# Side-chain changes in a minibinder against Listeria fructose-6-phosphate aldolase 1

The target is fructose-6-phosphate aldolase 1 from Listeria.

Target sequence: MFLDTGKLEEIKKALQFPFFEGVTTNPTILLKENKPRNTHIANIPAKVVFVQAAGLTEEEIWEDVLRIQAIEPAEGTVIGLKIPAHEAGIKVIAKVRANFPNEIILATAIFSSEQGYIAALSGADYLAPYYNRMEVSGLDAAKTIEELRYVLDLQGLEDVKIMGASFKNSRQIMQALASGADTVTIGYDLFLQMMNKPLALESIEKFNEHQAALPK

Starting binder sequence: MSERRRREIEALYNVLQKYLRRLARLLESGKASPEEIIDAINQIIAVLENIKEVIEEEIEEERRR

A model of the two together, with the target as the first chain:
């Protein structure tokens, strides 16, 4: 699974768990860090760090991809390219795949199964449907993911991974996974909430009280 | 050369420098596999081909004038 943050403190804490594969970022998250993007990204100690390419046009997005590719990452870290999956972004994904076949590409801002399918055909390795953003817009996010996974498998694109994104709560995370997402990217606070359920903490406290009260 | 093409070549040059530094580190480590070294070389070749393509587009555009 992936951590959606720009905070080095959160990244270091999350990487103590063996199941985090990397970090996803975006301009909104990075703005909170008040550092130049490329300098901040260079200090992130993860296996993979996804950086979002910015731009209004295909040419601007392509130029920003090149700037991201030029980042010298922390030792052992690979930079992944996060590219929006609209027309201009799809053209850039295809161009990156054609010119740099070993780059790791995450197509993002996906709101339909057909959008995800086109991104996969263009050469993306990961597809990021925006779960909560679909739900608040009246779209069926779980069904979208289910259809996308089914189409990818039937079309011989089994190696393309669905990375669920945009979650309001852990129920949405579990629904994305149950619907066929291969992984998720989540915020640090939501990750903690998935483990530290109030009922679990209450039960644990009671057991520890009883253990302390056992006869010596 | 157009401003757009100048910016693109500058960006490609920065990518080239990163990939050259990677190749240098792999060669200096003494631990890199032949496959890793070839992958690093192929990255460098891809960048050089992109720079060449941008320059070829400029030459073609100038011939039309």

All structures and binding outcomes described here are computed predictions, and none has been measured.

## Helix 1 and the target surface from Glu63 to Glu72

The first variant makes the changes Ala11→Val/Lys18→Phe in binder helix 1. In the starting design, Ala11 rests on target Leu66, while Lys18 lies against target Ala70 and Ile71 and hydrogen-bonds to the backbone of Gln69 and Ile71. The pair is predicted to be strongly damaging, and no reliable bound arrangement emerges. Phenylalanine cannot replace lysine's hydrogen bonds, and β-branched valine is less suited to a helix than alanine, so either change could be responsible.

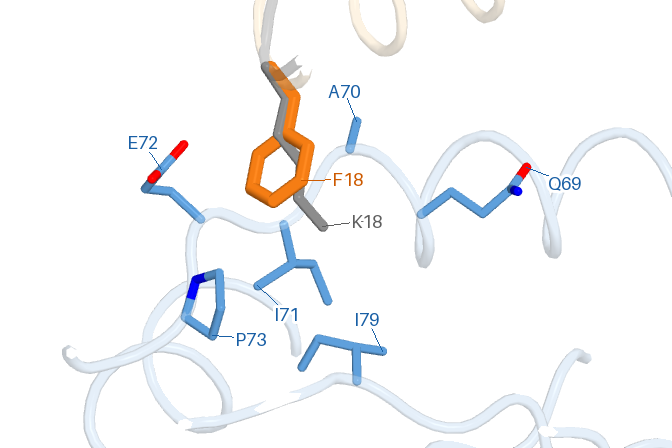
Lys18→Phe laid onto the starting pose, with the old side chain gray, the new one orange, and target residues, including Gln69 through Pro73, blue. Each close-up shows one of several predicted models, with close polar atoms joined by dashes; the description keeps to bonds found in a majority of the models.

Leu12→Phe alters another binder residue that rests on target Leu66. Predicted affinity falls relative to the starting design. The model cannot place this variant with confidence, so it is only an inference that the rigid ring fits poorly in the space leucine occupies.

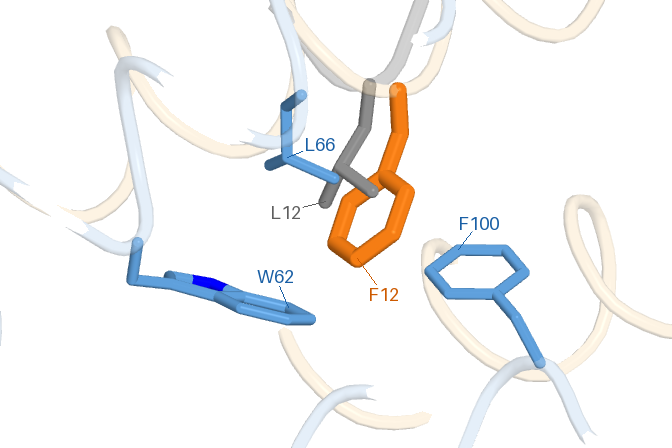
Leu12→Phe with target Trp62, Leu66 and Phe100.

In Arg21→Phe/Glu53→Asp, the binder gives up a helix 1 arginine that forms a salt bridge with target Glu72 and a helix 2 glutamate that grazes target Asn99. The result is computed to be unfavorable. Neither new residue keeps a steady contact, and binder Asp39 loses its hydrogen bond to target Asn102. The missing charge pair is a plausible cause, although the two changes are not separated.

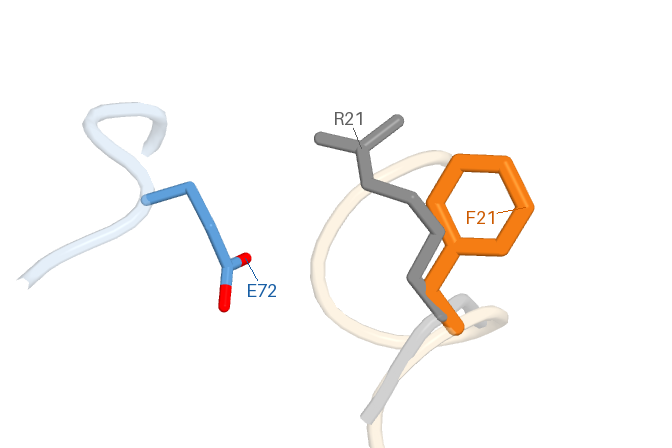
Arg21→Phe with target Glu72.

Asn14→Met/Arg25→Ser replaces a binder asparagine at the edge of target Ala70 and a second arginine paired with target Glu72. Predicted affinity is essentially unchanged, and the starting design is retained. Met14 settles against Ala70, whereas Ser25 has no lasting partner. The added packing may offset the lost salt bridge, or both may matter little.

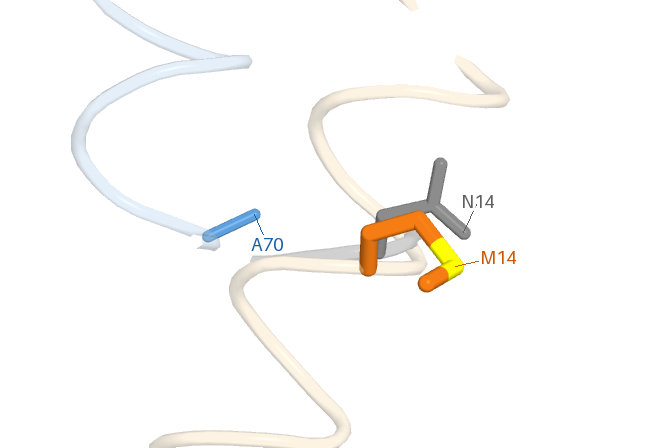
Asn14→Met with target Ala70.

Binder Arg7 forms a salt bridge with target Glu63, and binder Val15 sits among target Leu66, Gln69 and Ala70. With Arg7→Lys/Val15→Ser, the design is much less likely to bind, by the model, and has no dependable docked structure. Lysine preserves the positive charge, which suggests that the loss of valine's nonpolar surface matters, but arginine's reach and hydrogen-bonding geometry may count too.

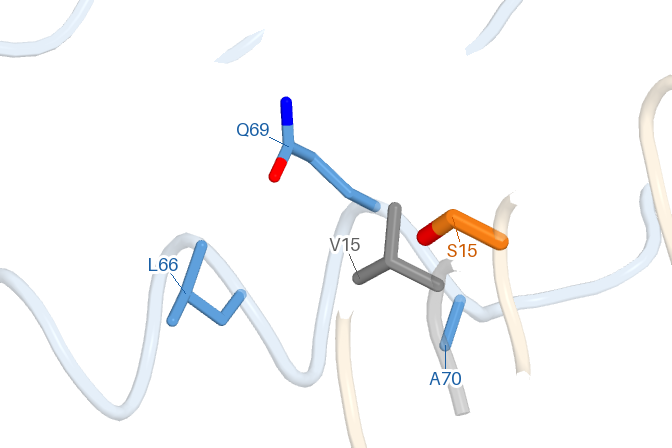
Val15→Ser with target Leu66, Gln69 and Ala70.

Ala11→Leu enlarges a binder side chain whose only partner is target Leu66. This change is predicted to boost binding greatly, and the variant becomes the best design so far. Leu11 spans target Glu63, Leu66 and Arg67. Elsewhere, binder Arg7 gains packing against target Glu63, as does binder Asn50 against target Phe100. Leucine probably fills space that alanine leaves open, covering both Leu66 and the hydrocarbon portions of its charged neighbors.

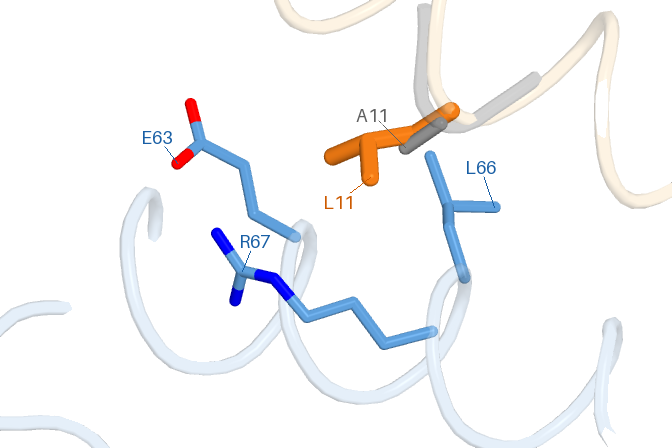
Ala11→Leu with target Glu63, Leu66 and Arg67.

With Leu11 carried forward, Leu12→Pro changes the adjacent binder contact with target Leu66. Predicted affinity falls sharply, and the model finds no convincing complex. Proline lacks the backbone amide hydrogen needed within a helix, so it probably distorts helix 1 as well as removing leucine's packing.

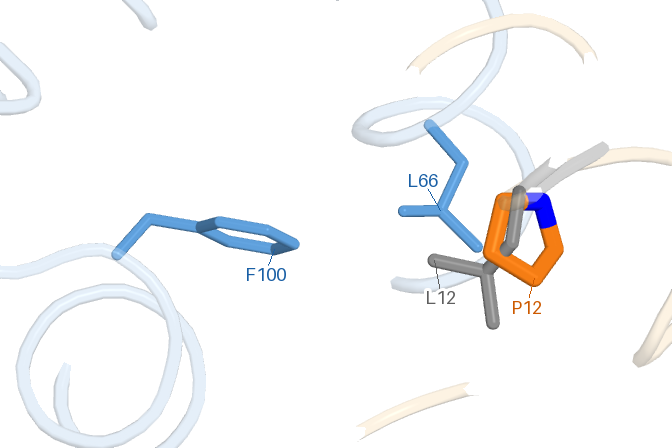
Leu12→Pro with target Leu66 and Phe100.

Arg7→Tyr/Lys18→Tyr exchanges the binder arginine that packs and pairs with target Glu63 and the lysine that hydrogen-bonds to the target backbone at Gln69 and Ile71. The combination is computed to be highly unfavorable. Tyr7 still lies against Glu63 and hydrogen-bonds to target Arg67, while Tyr18 contacts target Ala70, Glu72 and Pro73. These contacts apparently do not compensate for placing two bulky, neutral rings where positive side chains faced an acidic surface.

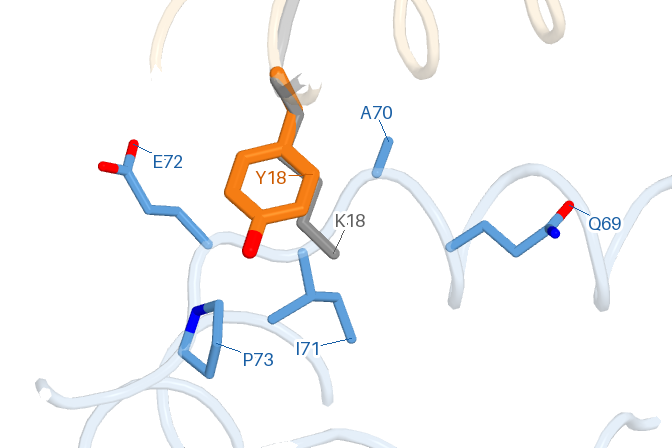
Lys18→Tyr with target Gln69 through Pro73.

Glu8→Tyr/Glu53→Phe removes two acidic binder residues, the first hydrogen-bonded to target Trp62 and the second just brushing target Asn99. Together the changes are predicted to diminish binding. Tyr8 keeps the hydrogen bond and packs against target Trp62 and Leu66, but Phe53 finds no stable partner. Binder Tyr19 and Asp39 gain contacts with target Gln69 and Asn102, respectively, while binder Val15 and Asn50 lose packing against target Ala70 and Asn99. This trade suggests that the binder shifts into a poorer overall fit.

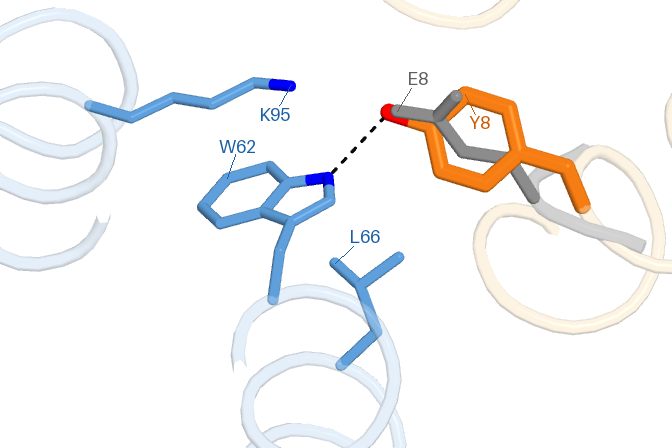
Glu8→Tyr with target Trp62, Leu66 and Lys95.

Arg7→Thr/Val15→Asn returns to the binder's salt bridge with target Glu63 and its packing against target Leu66, Gln69 and Ala70. The model makes this variant far less likely to bind than the best design so far. Thr7 scarcely reaches the target. Asn15 hydrogen-bonds to Gln69 and to the backbone of Leu66 and Ala70, but packs only against Gln69. Binder Tyr19 also loses its hydrogen bond to target Glu103, and binder Asn50 leaves target Phe100. The new hydrogen bonds seem a poor substitute for the lost charge pair and nonpolar packing.

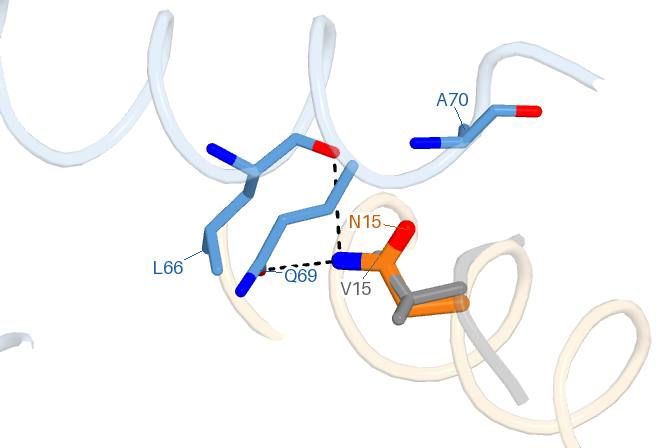
Val15→Asn with target Leu66, Gln69 and Ala70.

Arg7→Lys/Leu11→Ser alters two binder residues that meet at target Glu63, with the leucine also covering target Leu66 and Arg67. The changes are predicted to be severely damaging, leaving the binder's placement uncertain. Small, polar serine presumably forfeits leucine's packing. However, both variants containing Lys7 fare badly, so the lysine may share the blame.

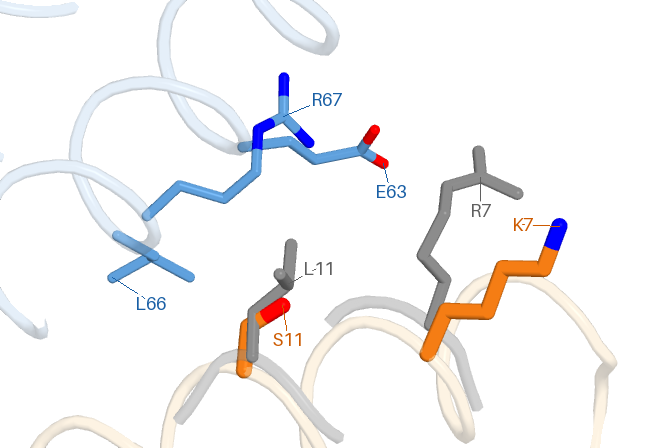
Arg7→Lys/Leu11→Ser with target Glu63, Leu66 and Arg67.

## The interface margins and helix 2

Binder Arg4 packs and forms a salt bridge with target Glu59, while binder Val47, on helix 2, only skims target Phe100 in the best design so far. Predicted affinity falls with Arg4→Asn/Val47→Leu. Asn4 makes a hydrogen bond to Glu59 in place of the salt bridge. Binder Leu47 and Tyr19 now lie against Phe100, but binder Ala46 and Asn50 lose their packing there, and Asn50 also stops packing against target Asn99. The larger leucine may displace its neighbors, and the lost charge pair may add to the cost.

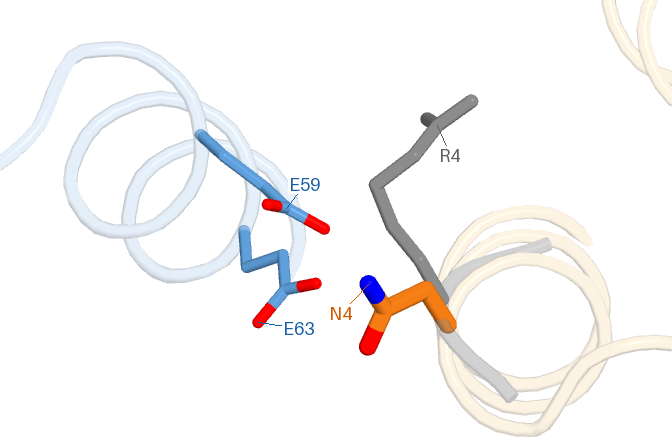
Arg4→Asn with target Glu59 and Glu63.

Asn14→Trp places a large ring at a helix 1 position that has only marginal contact with target Ala70. The change is computed to be unfavorable. Tryptophan touches Ala70 just as lightly, so the contacts do not explain the result.

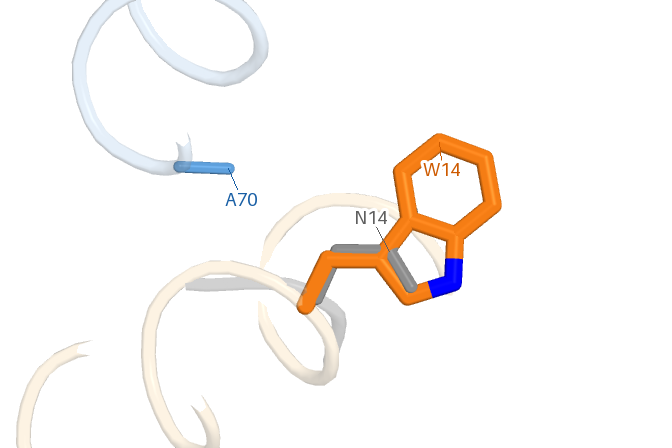
Asn14→Trp with target Ala70.

Ile38→Leu changes a helix 2 residue with no persistent contact to the target. It is predicted to be tolerated, with no clear gain, and is not carried forward. Leu38 also stays off the target, as might be expected for a conservative exchange outside the interface.

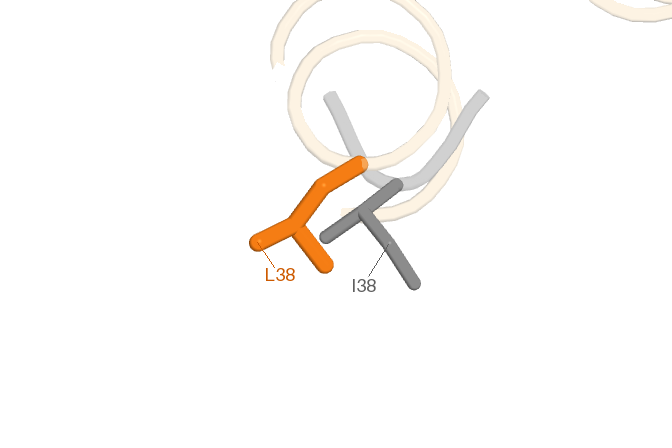
Ile38→Leu, with no target residue near enough to be drawn.

## Both helices and the target surfaces around Leu66 and Phe100

Leu11→Glu/Asn50→Arg replaces the binder leucine over target Glu63, Leu66 and Arg67, along with an asparagine that hydrogen-bonds to target Asn99 and lies against Asn99 and Phe100. By the model, the variant is about as likely to bind as the best design so far, which is kept. Glu11 preserves packing with Leu66 and Arg67 and adds a salt bridge to Arg67, although binder Arg7 no longer packs against Glu63. Arg50 rests on Asn99 but approaches the like charge of target Lys95. Glutamate may be a workable substitute for leucine, or opposing effects at the two sites may cancel.

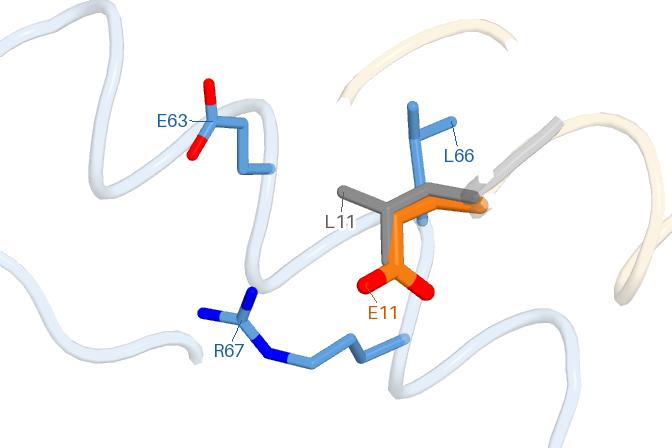
Leu11→Glu with target Glu63, Leu66 and Arg67.

Asn50→Ala/Glu53→Lys shortens the same binder asparagine beside target Asn99 and Phe100 and reverses the charge of a residue that grazes Asn99. The pair is predicted to be advantageous and joins Leu11 in the best design so far. Ala50 makes only glancing contact with Asn99 and Phe100, as does Lys53 with Asn99, so the contacts offer no clear explanation. Alanine's preference for helices or the altered charge could contribute, but neither change is tested alone.

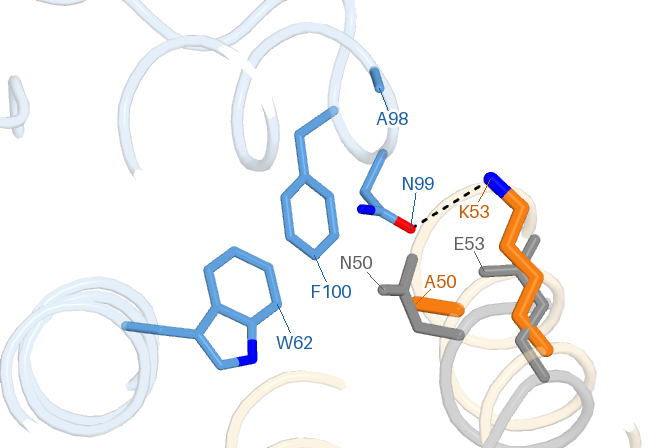
Asn50→Ala/Glu53→Lys with target Trp62, Ala98, Asn99 and Phe100.

In this design, binder Leu11 lies against target Glu63 and Leu66, and binder Ala50 borders target Asn99 and Phe100. Leu11→Arg/Ala50→Ile is predicted to diminish binding greatly. Ile50 packs against both neighbors, and binder Asp39 and Val47 regain contacts with target Asn102 and Phe100, respectively. Arg11 covers the leucine's site but brings a positive charge next to target Arg67, while binder Arg7 loses its packing against Glu63. Repulsion at position 11 would fit the tolerated glutamate variant, although a cost from isoleucine cannot be excluded.

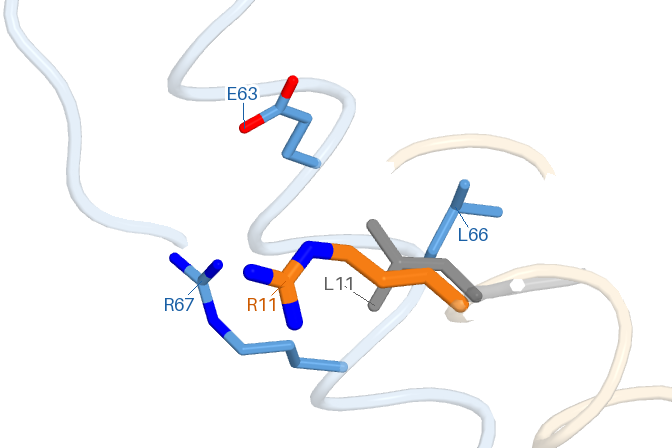
Leu11→Arg with target Glu63, Leu66 and Arg67.

Lys18→Ser/Gln43→Arg changes the binder lysine that contacts target Gln69, Ala70 and Ile71, together with a helix 2 glutamine that has no regular partner. Predicted affinity rises, and both changes are kept. Ser18 sits against Ala70 and hydrogen-bonds to its backbone. Arg43 lies along target Asn102, hydrogen-bonds to its backbone and forms a salt bridge with target Glu103. Binder Arg21, Arg22 and Ala50 gain packing against target Glu72, Pro73 and Phe100, respectively. Arginine may supply a new anchor while serine lets helix 1 settle closer, but their separate contributions are unknown.

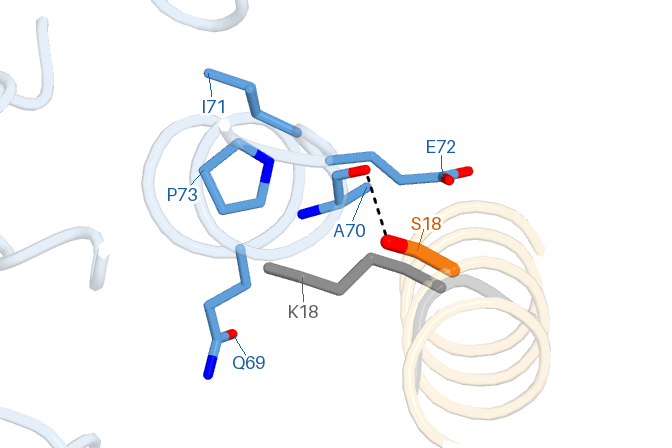
Lys18→Ser with target Gln69 through Pro73.

## The interface as a whole

The best design overall carries Ala11→Leu/Lys18→Ser/Gln43→Arg/Asn50→Ala/Glu53→Lys. By the model, it is far more likely to bind than the starting design, and its interface is predicted with confidence.

Final binder sequence: MSERRRREIELLYNVLQSYLRRLARLLESGKASPEEIIDAINRIIAVLEAIKKVIEEEIEEERRR

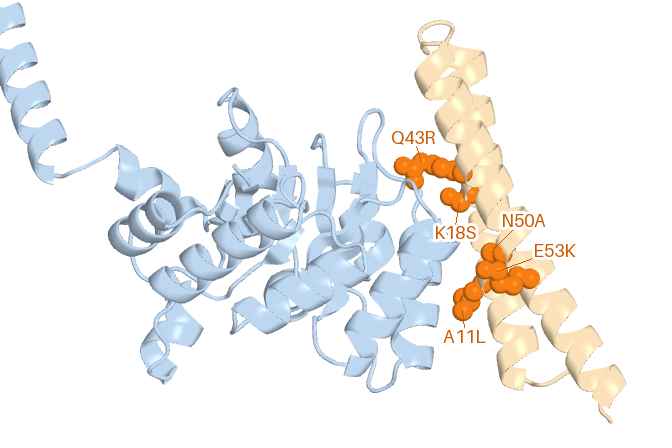
The final complex, with the target pale blue, the binder pale orange and the side chains that differ from the start as orange spheres.

The predictions favor an aliphatic center on helix 1, with binder Leu11, Leu12 and Val15 gathered around target Leu66. Leucine at position 11 is the only improvement isolated by a single change. Around this center they favor positive side chains facing the target's glutamates: binder Arg4 and Arg7 near Glu59 and Glu63, and binder Arg21 at Glu72, where Arg25 appears more replaceable. In the final model, binder Glu8 meets target Trp62 and Lys95, and the small, polar Ser18 reaches the backbone of target Ala70.

On helix 2, the favored design sets the small binder residues Ala46 and Ala50 against target Phe100. Polar contacts surround them, from binder Lys53 to target Asn99, from binder Asp39 and Arg43 to target Asn102, and from Arg43 and helix 1 Tyr19 to target Glu103.

The predictions argue against proline or phenylalanine at binder position 12 and tryptophan at 14. With less certainty, because the changes come in pairs, they also disfavor serine or arginine at 11, polar residues at 15, aromatic rings at 18, and the loss of arginine at 4, 7 or 21.